# Antibody Fv mutations against terminal repeat-encoded protein

Target, terminal repeat-encoded protein: MIKERITNILKRMTFEYFKVTEIDNNLPDMVEAEITNMITKQKHYIYFPYDMLERWYSYQNLKYNLVKEYILNNISEDYYSLKEDVWSNK

Starting Fv, numbered sequentially along each chain: VH: QVQLVQSGAEVKKPGASVKVSCKASGYIFTFSVFVWVRQAPGQGLEWMGDLYGLYDEIFYSENFKGRVTMTRDTSTSTVYMELSSLRSEDTAVYYCARDLEFRGAFSHWGQGTLVTVSS VL: DIQMTQSPSSLSASVGDRVTITCQASQDIYSRLSWYQQKPGKAPKLLIYYAKRLKDGVPSRFSGSGSGQDYTLTISSLQPEDFATYYCLQGRGSPRTFGQGTKLEIK

All structures and binding outcomes here are computed predictions, not measurements.

## Round 1: VH F29G/F31P/L54I

VH Phe29 rests against target Glu69 and Asn73, and VH Phe31 against Trp56, Leu66, Glu69 and Tyr70. VH Leu54 grazes target Trp56 and Gln60. With all three replaced, predicted binding is greatly reduced, and the Fv cannot be placed reliably. Losing two rings while altering the flexibility of CDR-H1 is a plausible cause.

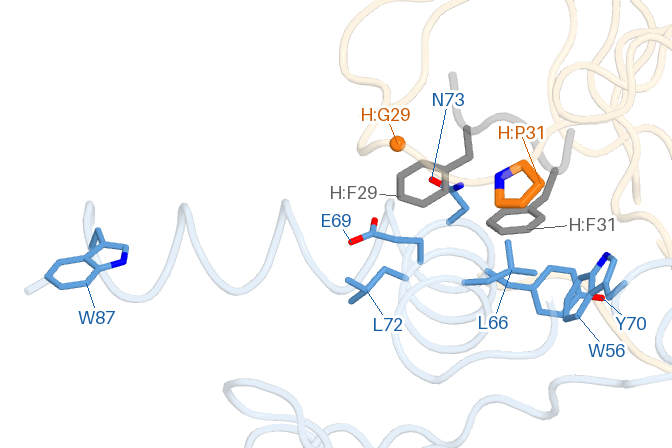
VH F29G/F31P near target Trp56, Glu69 and Asn73, with old side chains gray, new ones orange and target residues blue. Dashes in these pictures mark polar contacts in a single prediction; the text follows the consensus of the predictions, so the two can differ.

## Round 2: VH F29W/E57H

Tryptophan enlarges the VH Phe29 ring beside target Glu69 and Asn73, and histidine replaces VH Glu57, which brushes target Arg55. The variant is inferior by the score. Its placement is uncertain, so neither added bulk nor lost charge can be singled out.

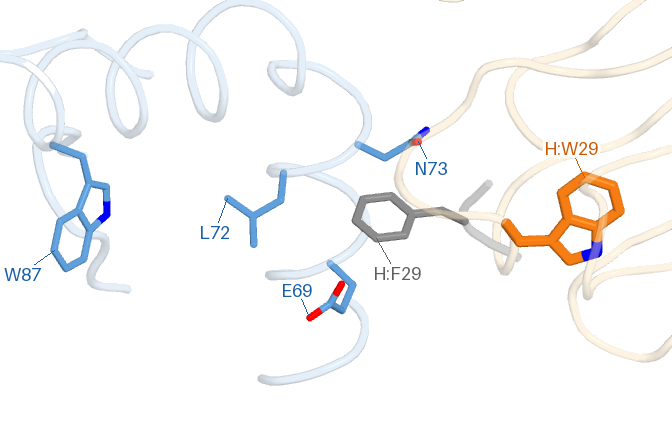
VH F29W near target Glu69, Leu72 and Asn73.

## Round 3: VH F31Y/Y55Q/L100P

VH Phe31 lies on the target patch around Trp56 and Tyr70. VH Tyr55 contacts target Arg55 and Tyr59, hydrogen-bonding to the arginine's backbone, and VH Leu100 meets target Asn73 and Asn74. Predicted binding is reduced. No dependable binding mode emerges, perhaps because all three heavy-chain loops are disturbed.

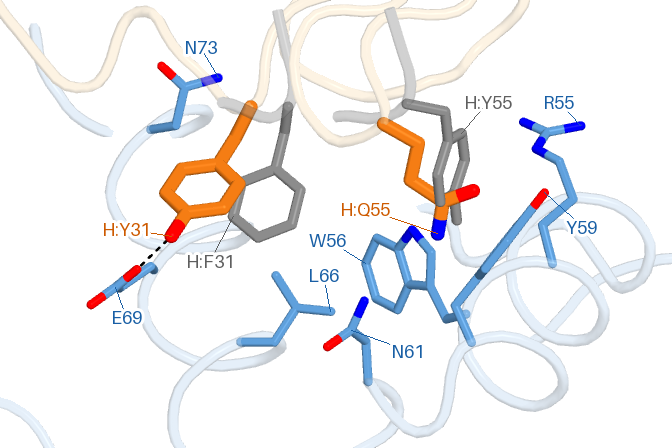
VH F31Y/Y55Q near target Arg55, Trp56 and Tyr59.

## Round 4: VH Y52W

VH Tyr52 makes only glancing contact with target Arg55. Tryptophan here reduces predicted binding and leaves the docking uncertain. The larger ring may fit poorly, although the contacts do not show this.

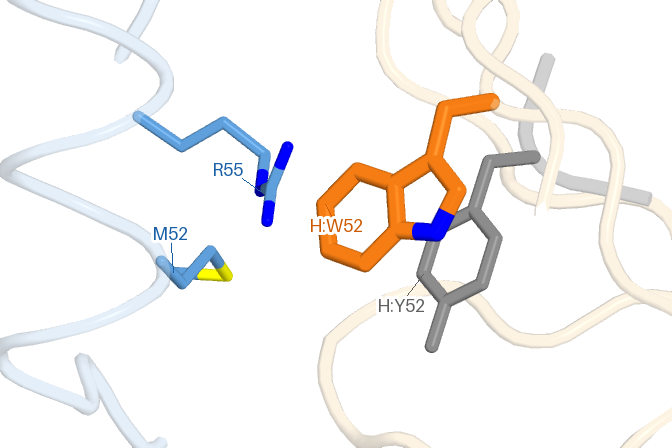
VH Y52W near target Met52 and Arg55.

## Round 5: VL Y50N

VL Tyr50 lies against target Met30 and Tyr47. The asparagine variant is inferior by the score and has no reliable placement. A short amide probably cannot cover these largely nonpolar side chains as a ring does.

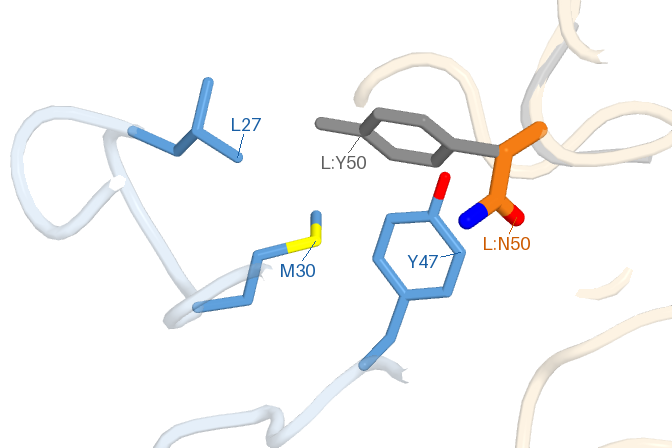
VL Y50N near target Leu27, Met30 and Tyr47.

## Round 6: VH F102Y, VL R32W

VH Phe102 skims target Tyr47, Pro49 and Tyr70, while VL Arg32 contacts target Pro49 and forms a salt bridge with Asp51. Predicted binding is improved, and this variant becomes the working design.

VH Tyr102 packs against target Met52 and Arg55, hydrogen-bonding to the latter, and VL Trp32 covers target Met30, Tyr47 and Pro49. VL Arg92 also gains a salt bridge to target Asp29. Broader packing may outweigh losses that include the Asp51 bridge and a VH Glu101 backbone bond to target Tyr70, but neither mutation can be credited alone.

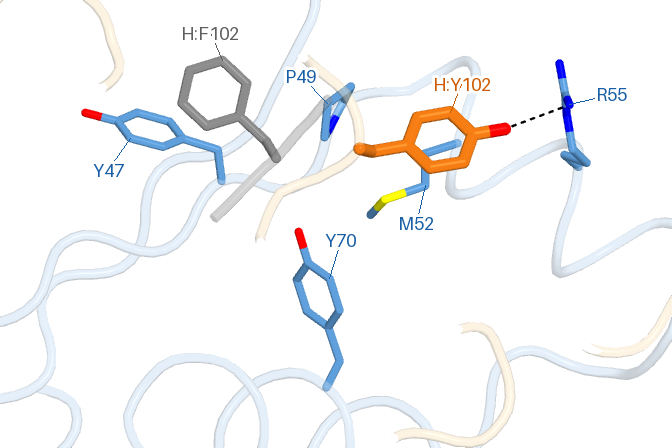
VH F102Y near target Pro49, Met52 and Arg55.

## Round 7: VH F106I

VH Phe106 has no persistent target contact. Isoleucine leaves predicted binding essentially unchanged and is not kept. It too stays off the target, with only minor contact shifts elsewhere.

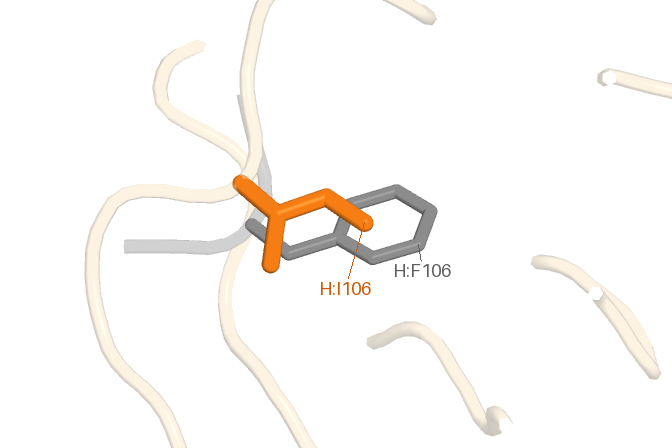
VH F106I, with no target residue close enough to draw.

## Round 8: VL Y30W

In the working design, VL Tyr30 has no lasting hold on the target. With tryptophan, predicted binding is about the same, so tyrosine stays. The new ring reaches target Asp29, but VL Arg92 loses its bridge to that residue, and the effects may cancel.

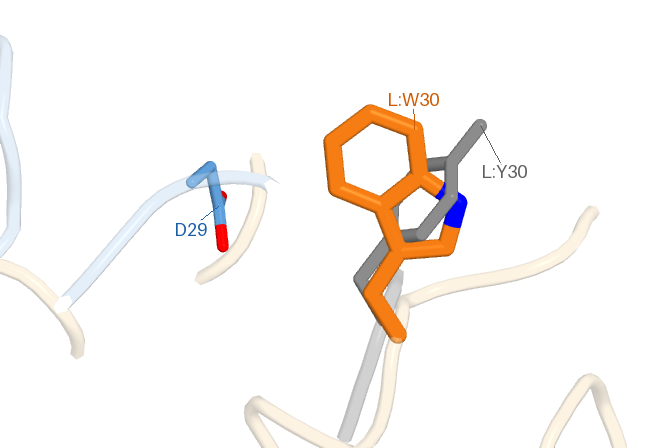
VL Y30W beside target Asp29.

## Round 9: VH F29W, VL Y49L/R92N

VH Phe29 now sits among target Trp56, Leu66, Glu69, Tyr70 and Asn73. The framework residue VL Tyr49 contacts target Tyr47 and bonds to the Tyr45 backbone, and VL Arg92 pairs with target Asp29. Predicted binding is reduced. None of the replacements holds a stable contact, and the combined loss probably explains the decline.

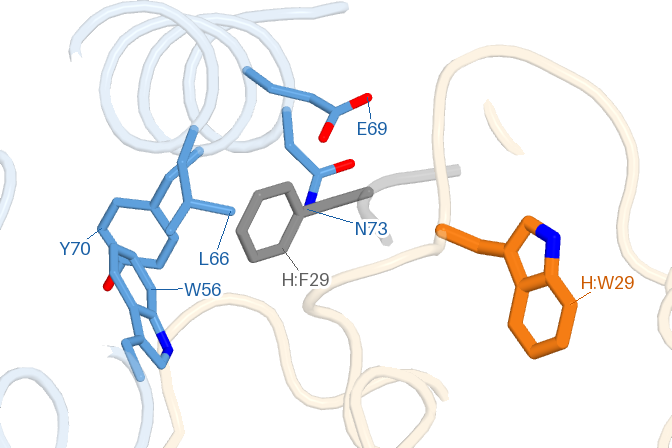
VH F29W near target Trp56, Leu66 and Tyr70.

## Round 10: VH L100Y/E101L, VL R92A

VH Leu100 touches target Asn74, VH Glu101 touches target Tyr47, and VL Arg92 bridges to target Asp29. The variant is inferior by the score. VH Tyr100 adds target Ile46 and a bond to the Tyr45 backbone, and VH Leu101 retains target Tyr47. These gains may not offset losing the salt bridge and VL Trp32's contact with target Pro49.

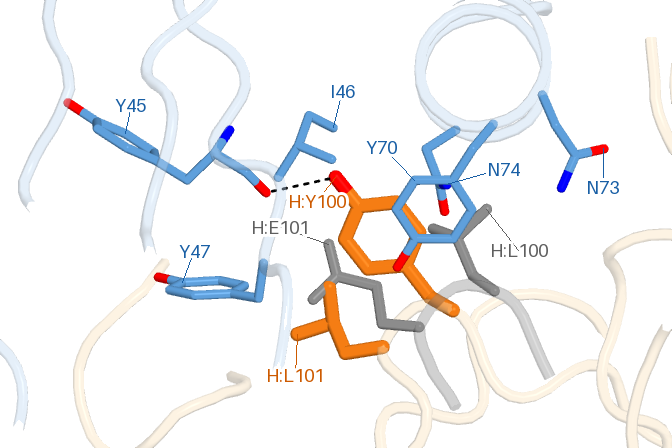
VH L100Y/E101L near target Tyr45, Tyr47 and Asn74.

## Round 11: VH Y27W/Y102D, VL D56N

VH Tyr27 rests on target Asn73 and Tyr80, VH Tyr102 engages target Met52 and Arg55, and VL Asp56 hydrogen-bonds to target Gln42 and His44. Predicted binding is reduced. VH Trp27 keeps both partners, while VL Asn56 loses the bond to target His44. VH Asp102 forms a salt bridge with target Arg55 but gives up Met52, possibly a poor trade.

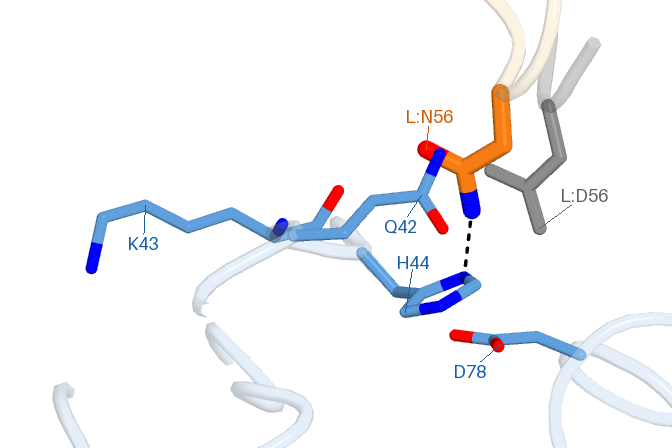
VL D56N near target Gln42, His44 and Asp78.

## Round 12: VH Y52W, VL Y49S/Y50R

VH Tyr52 now lacks a regular target contact. VL Tyr49 engages target Tyr45 and Tyr47, and VL Tyr50 covers target Met30 and Tyr47. This combination is inferior by the score. VL Arg50 keeps both contacts, but VL Ser49 loses its hold. VH Trp52, already unfavorable alone, merely grazes target Arg55 and may share the cost.

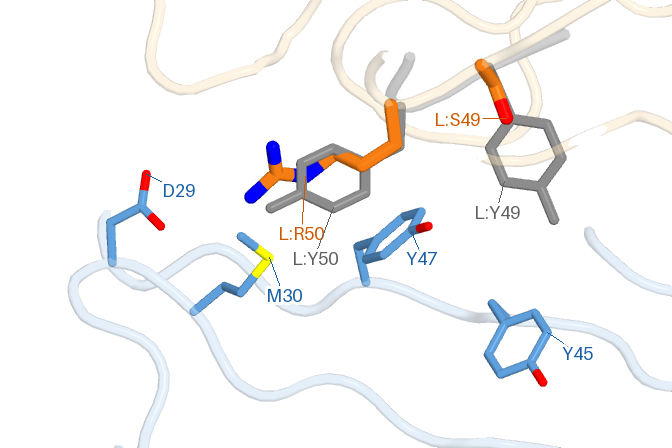
VL Y49S/Y50R near target Met30, Tyr45 and Tyr47.

## Round 13: VH E101N/G104I, VL Y30W

VH Glu101 lies against target Tyr47, while VH Gly104 and VL Tyr30 make no sustained target contact. The variant is superior by the score and becomes the working design.

VH Asn101 hydrogen-bonds to the target Tyr47 backbone and touches Tyr70, and VH Ile104 packs against target Tyr47. VL Trp30 meets target Pro28 and Asp29, and VL Trp32 gains a bond to Asp29. Since VL Y30W alone was neutral, the VH mutations probably contribute. Unlike glutamate, asparagine can donate a side-chain hydrogen bond to an exposed strand.

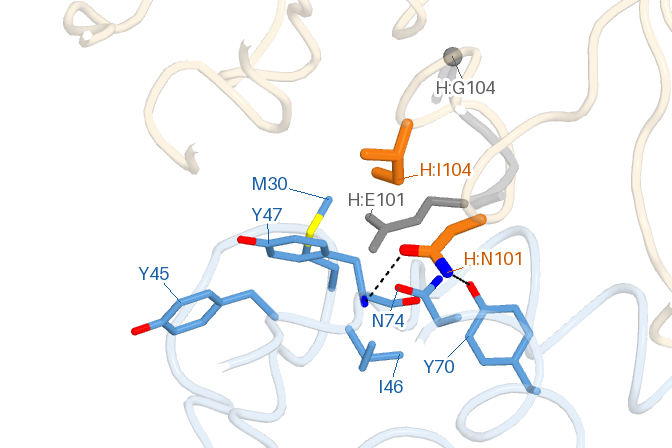
VH E101N/G104I near target Ile46, Tyr47 and Tyr70.

## Round 14: VH F106I

VH Phe106, still without a stable target contact, is again changed to isoleucine. Predicted binding is improved, and the mutation joins the working design. The contacts offer no explanation: VH Ile106 stays off the target, and VL Asp56 now approaches the like-charged target Asp78. The smaller residue may suit the remodelled CDR-H3.

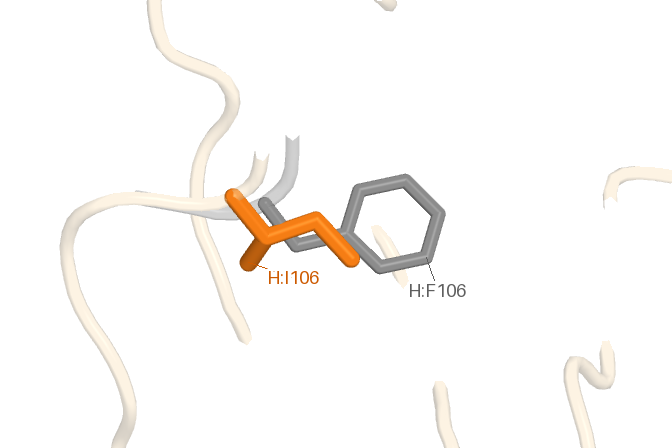
VH F106I, with no target residue within drawing range.

## Round 15: VH F29W/Y102Q

VH Phe29 contacts target Trp56, Leu66, Glu69, Tyr70 and Asn73, and VH Tyr102 rests on target Pro49 and Met52. Predicted binding is effectively unchanged, and neither mutation is kept. VH Trp29 disengages, while VH Gln102 contacts target Met52 and Tyr70. New contacts from VH Val2 to target Glu77 and VH Phe31 to target Glu69 may compensate.

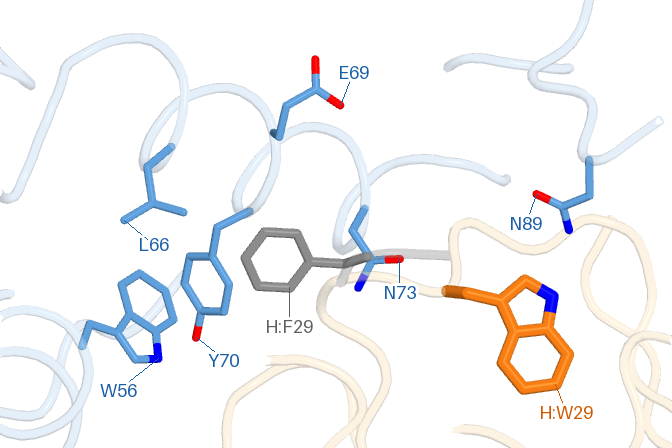
VH F29W near target Trp56, Glu69 and Asn73.

## Round 16: VH I28Y/F29Y

VH Ile28 brushes target Asn73, and VH Phe29 occupies the patch around target Trp56 and Tyr70. With two tyrosines, predicted binding is comparable, so the working design stands. Both only graze target Asn73, but VH Phe31 gains target Glu69 and Tyr70, apparently taking over part of the patch.

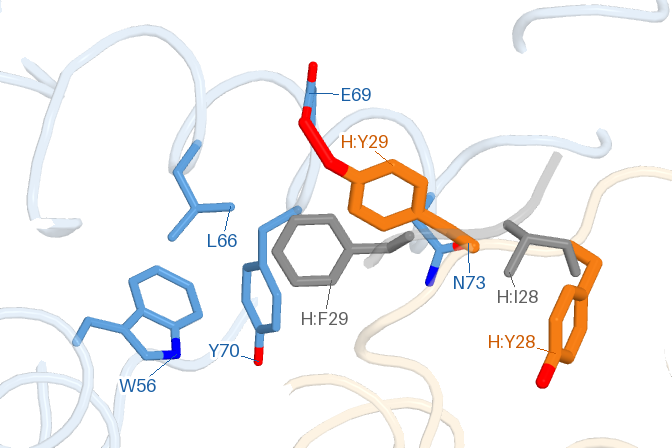
VH I28Y/F29Y near target Glu69, Tyr70 and Asn73.

## Overall design and target preferences

The best design comes from round 14 and carries VH E101N/F102Y/G104I/F106I and VL Y30W/R32W. Its predicted binding is greatly improved over the start, with a confidently modelled interface.

Final Fv: VH: QVQLVQSGAEVKKPGASVKVSCKASGYIFTFSVFVWVRQAPGQGLEWMGDLYGLYDEIFYSENFKGRVTMTRDTSTSTVYMELSSLRSEDTAVYYCARDLNYRIAISHWGQGTLVTVSS VL: DIQMTQSPSSLSASVGDRVTITCQASQDIWSWLSWYQQKPGKAPKLLIYYAKRLKDGVPSRFSGSGSGQDYTLTISSLQPEDFATYYCLQGRGSPRTFGQGTKLEIK

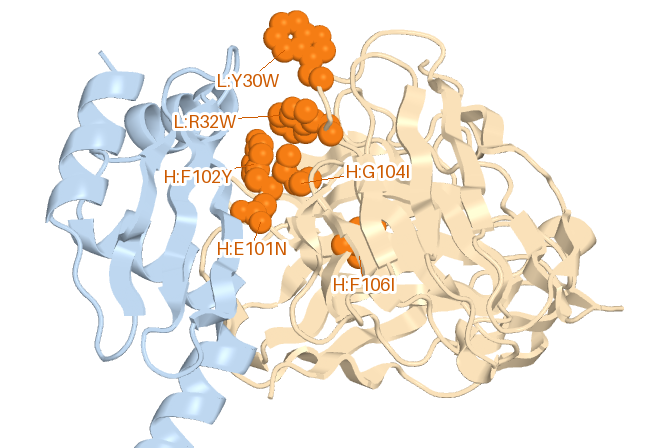
The final complex, with the target pale blue, the Fv pale orange and mutated side chains as orange spheres.

The predictions favor broad nonpolar coverage of target Met30, Tyr47 and Pro49, supplied by VL Trp32, Tyr49 and Tyr50 and VH Ile104, with VL Trp30 on neighboring target Pro28 and Asp29. They also favor a neutral hydrogen-bond donor at VH 101, facing the target's Tyr45 and Tyr47 backbone, and a side chain at VH 102 that reaches target Met52.

On the target's helices, the modelled interface relies on the rings of VH Tyr27, Phe29 and Phe31, although contacts can shift among them at little predicted cost. Polar pairs complete it: VH Glu57, Arg98 and His108 with target Arg55, Asn73 and Glu77, respectively, and VL Arg53 with target Glu32.

The predictions argue against tryptophan at VH 52 and asparagine at VL 50. With less certainty, because these came in combinations, they also disfavor removing both rings at VH 29 and 31, shrinking VL Tyr49, placing aspartate at VH 102 and removing VL Arg92.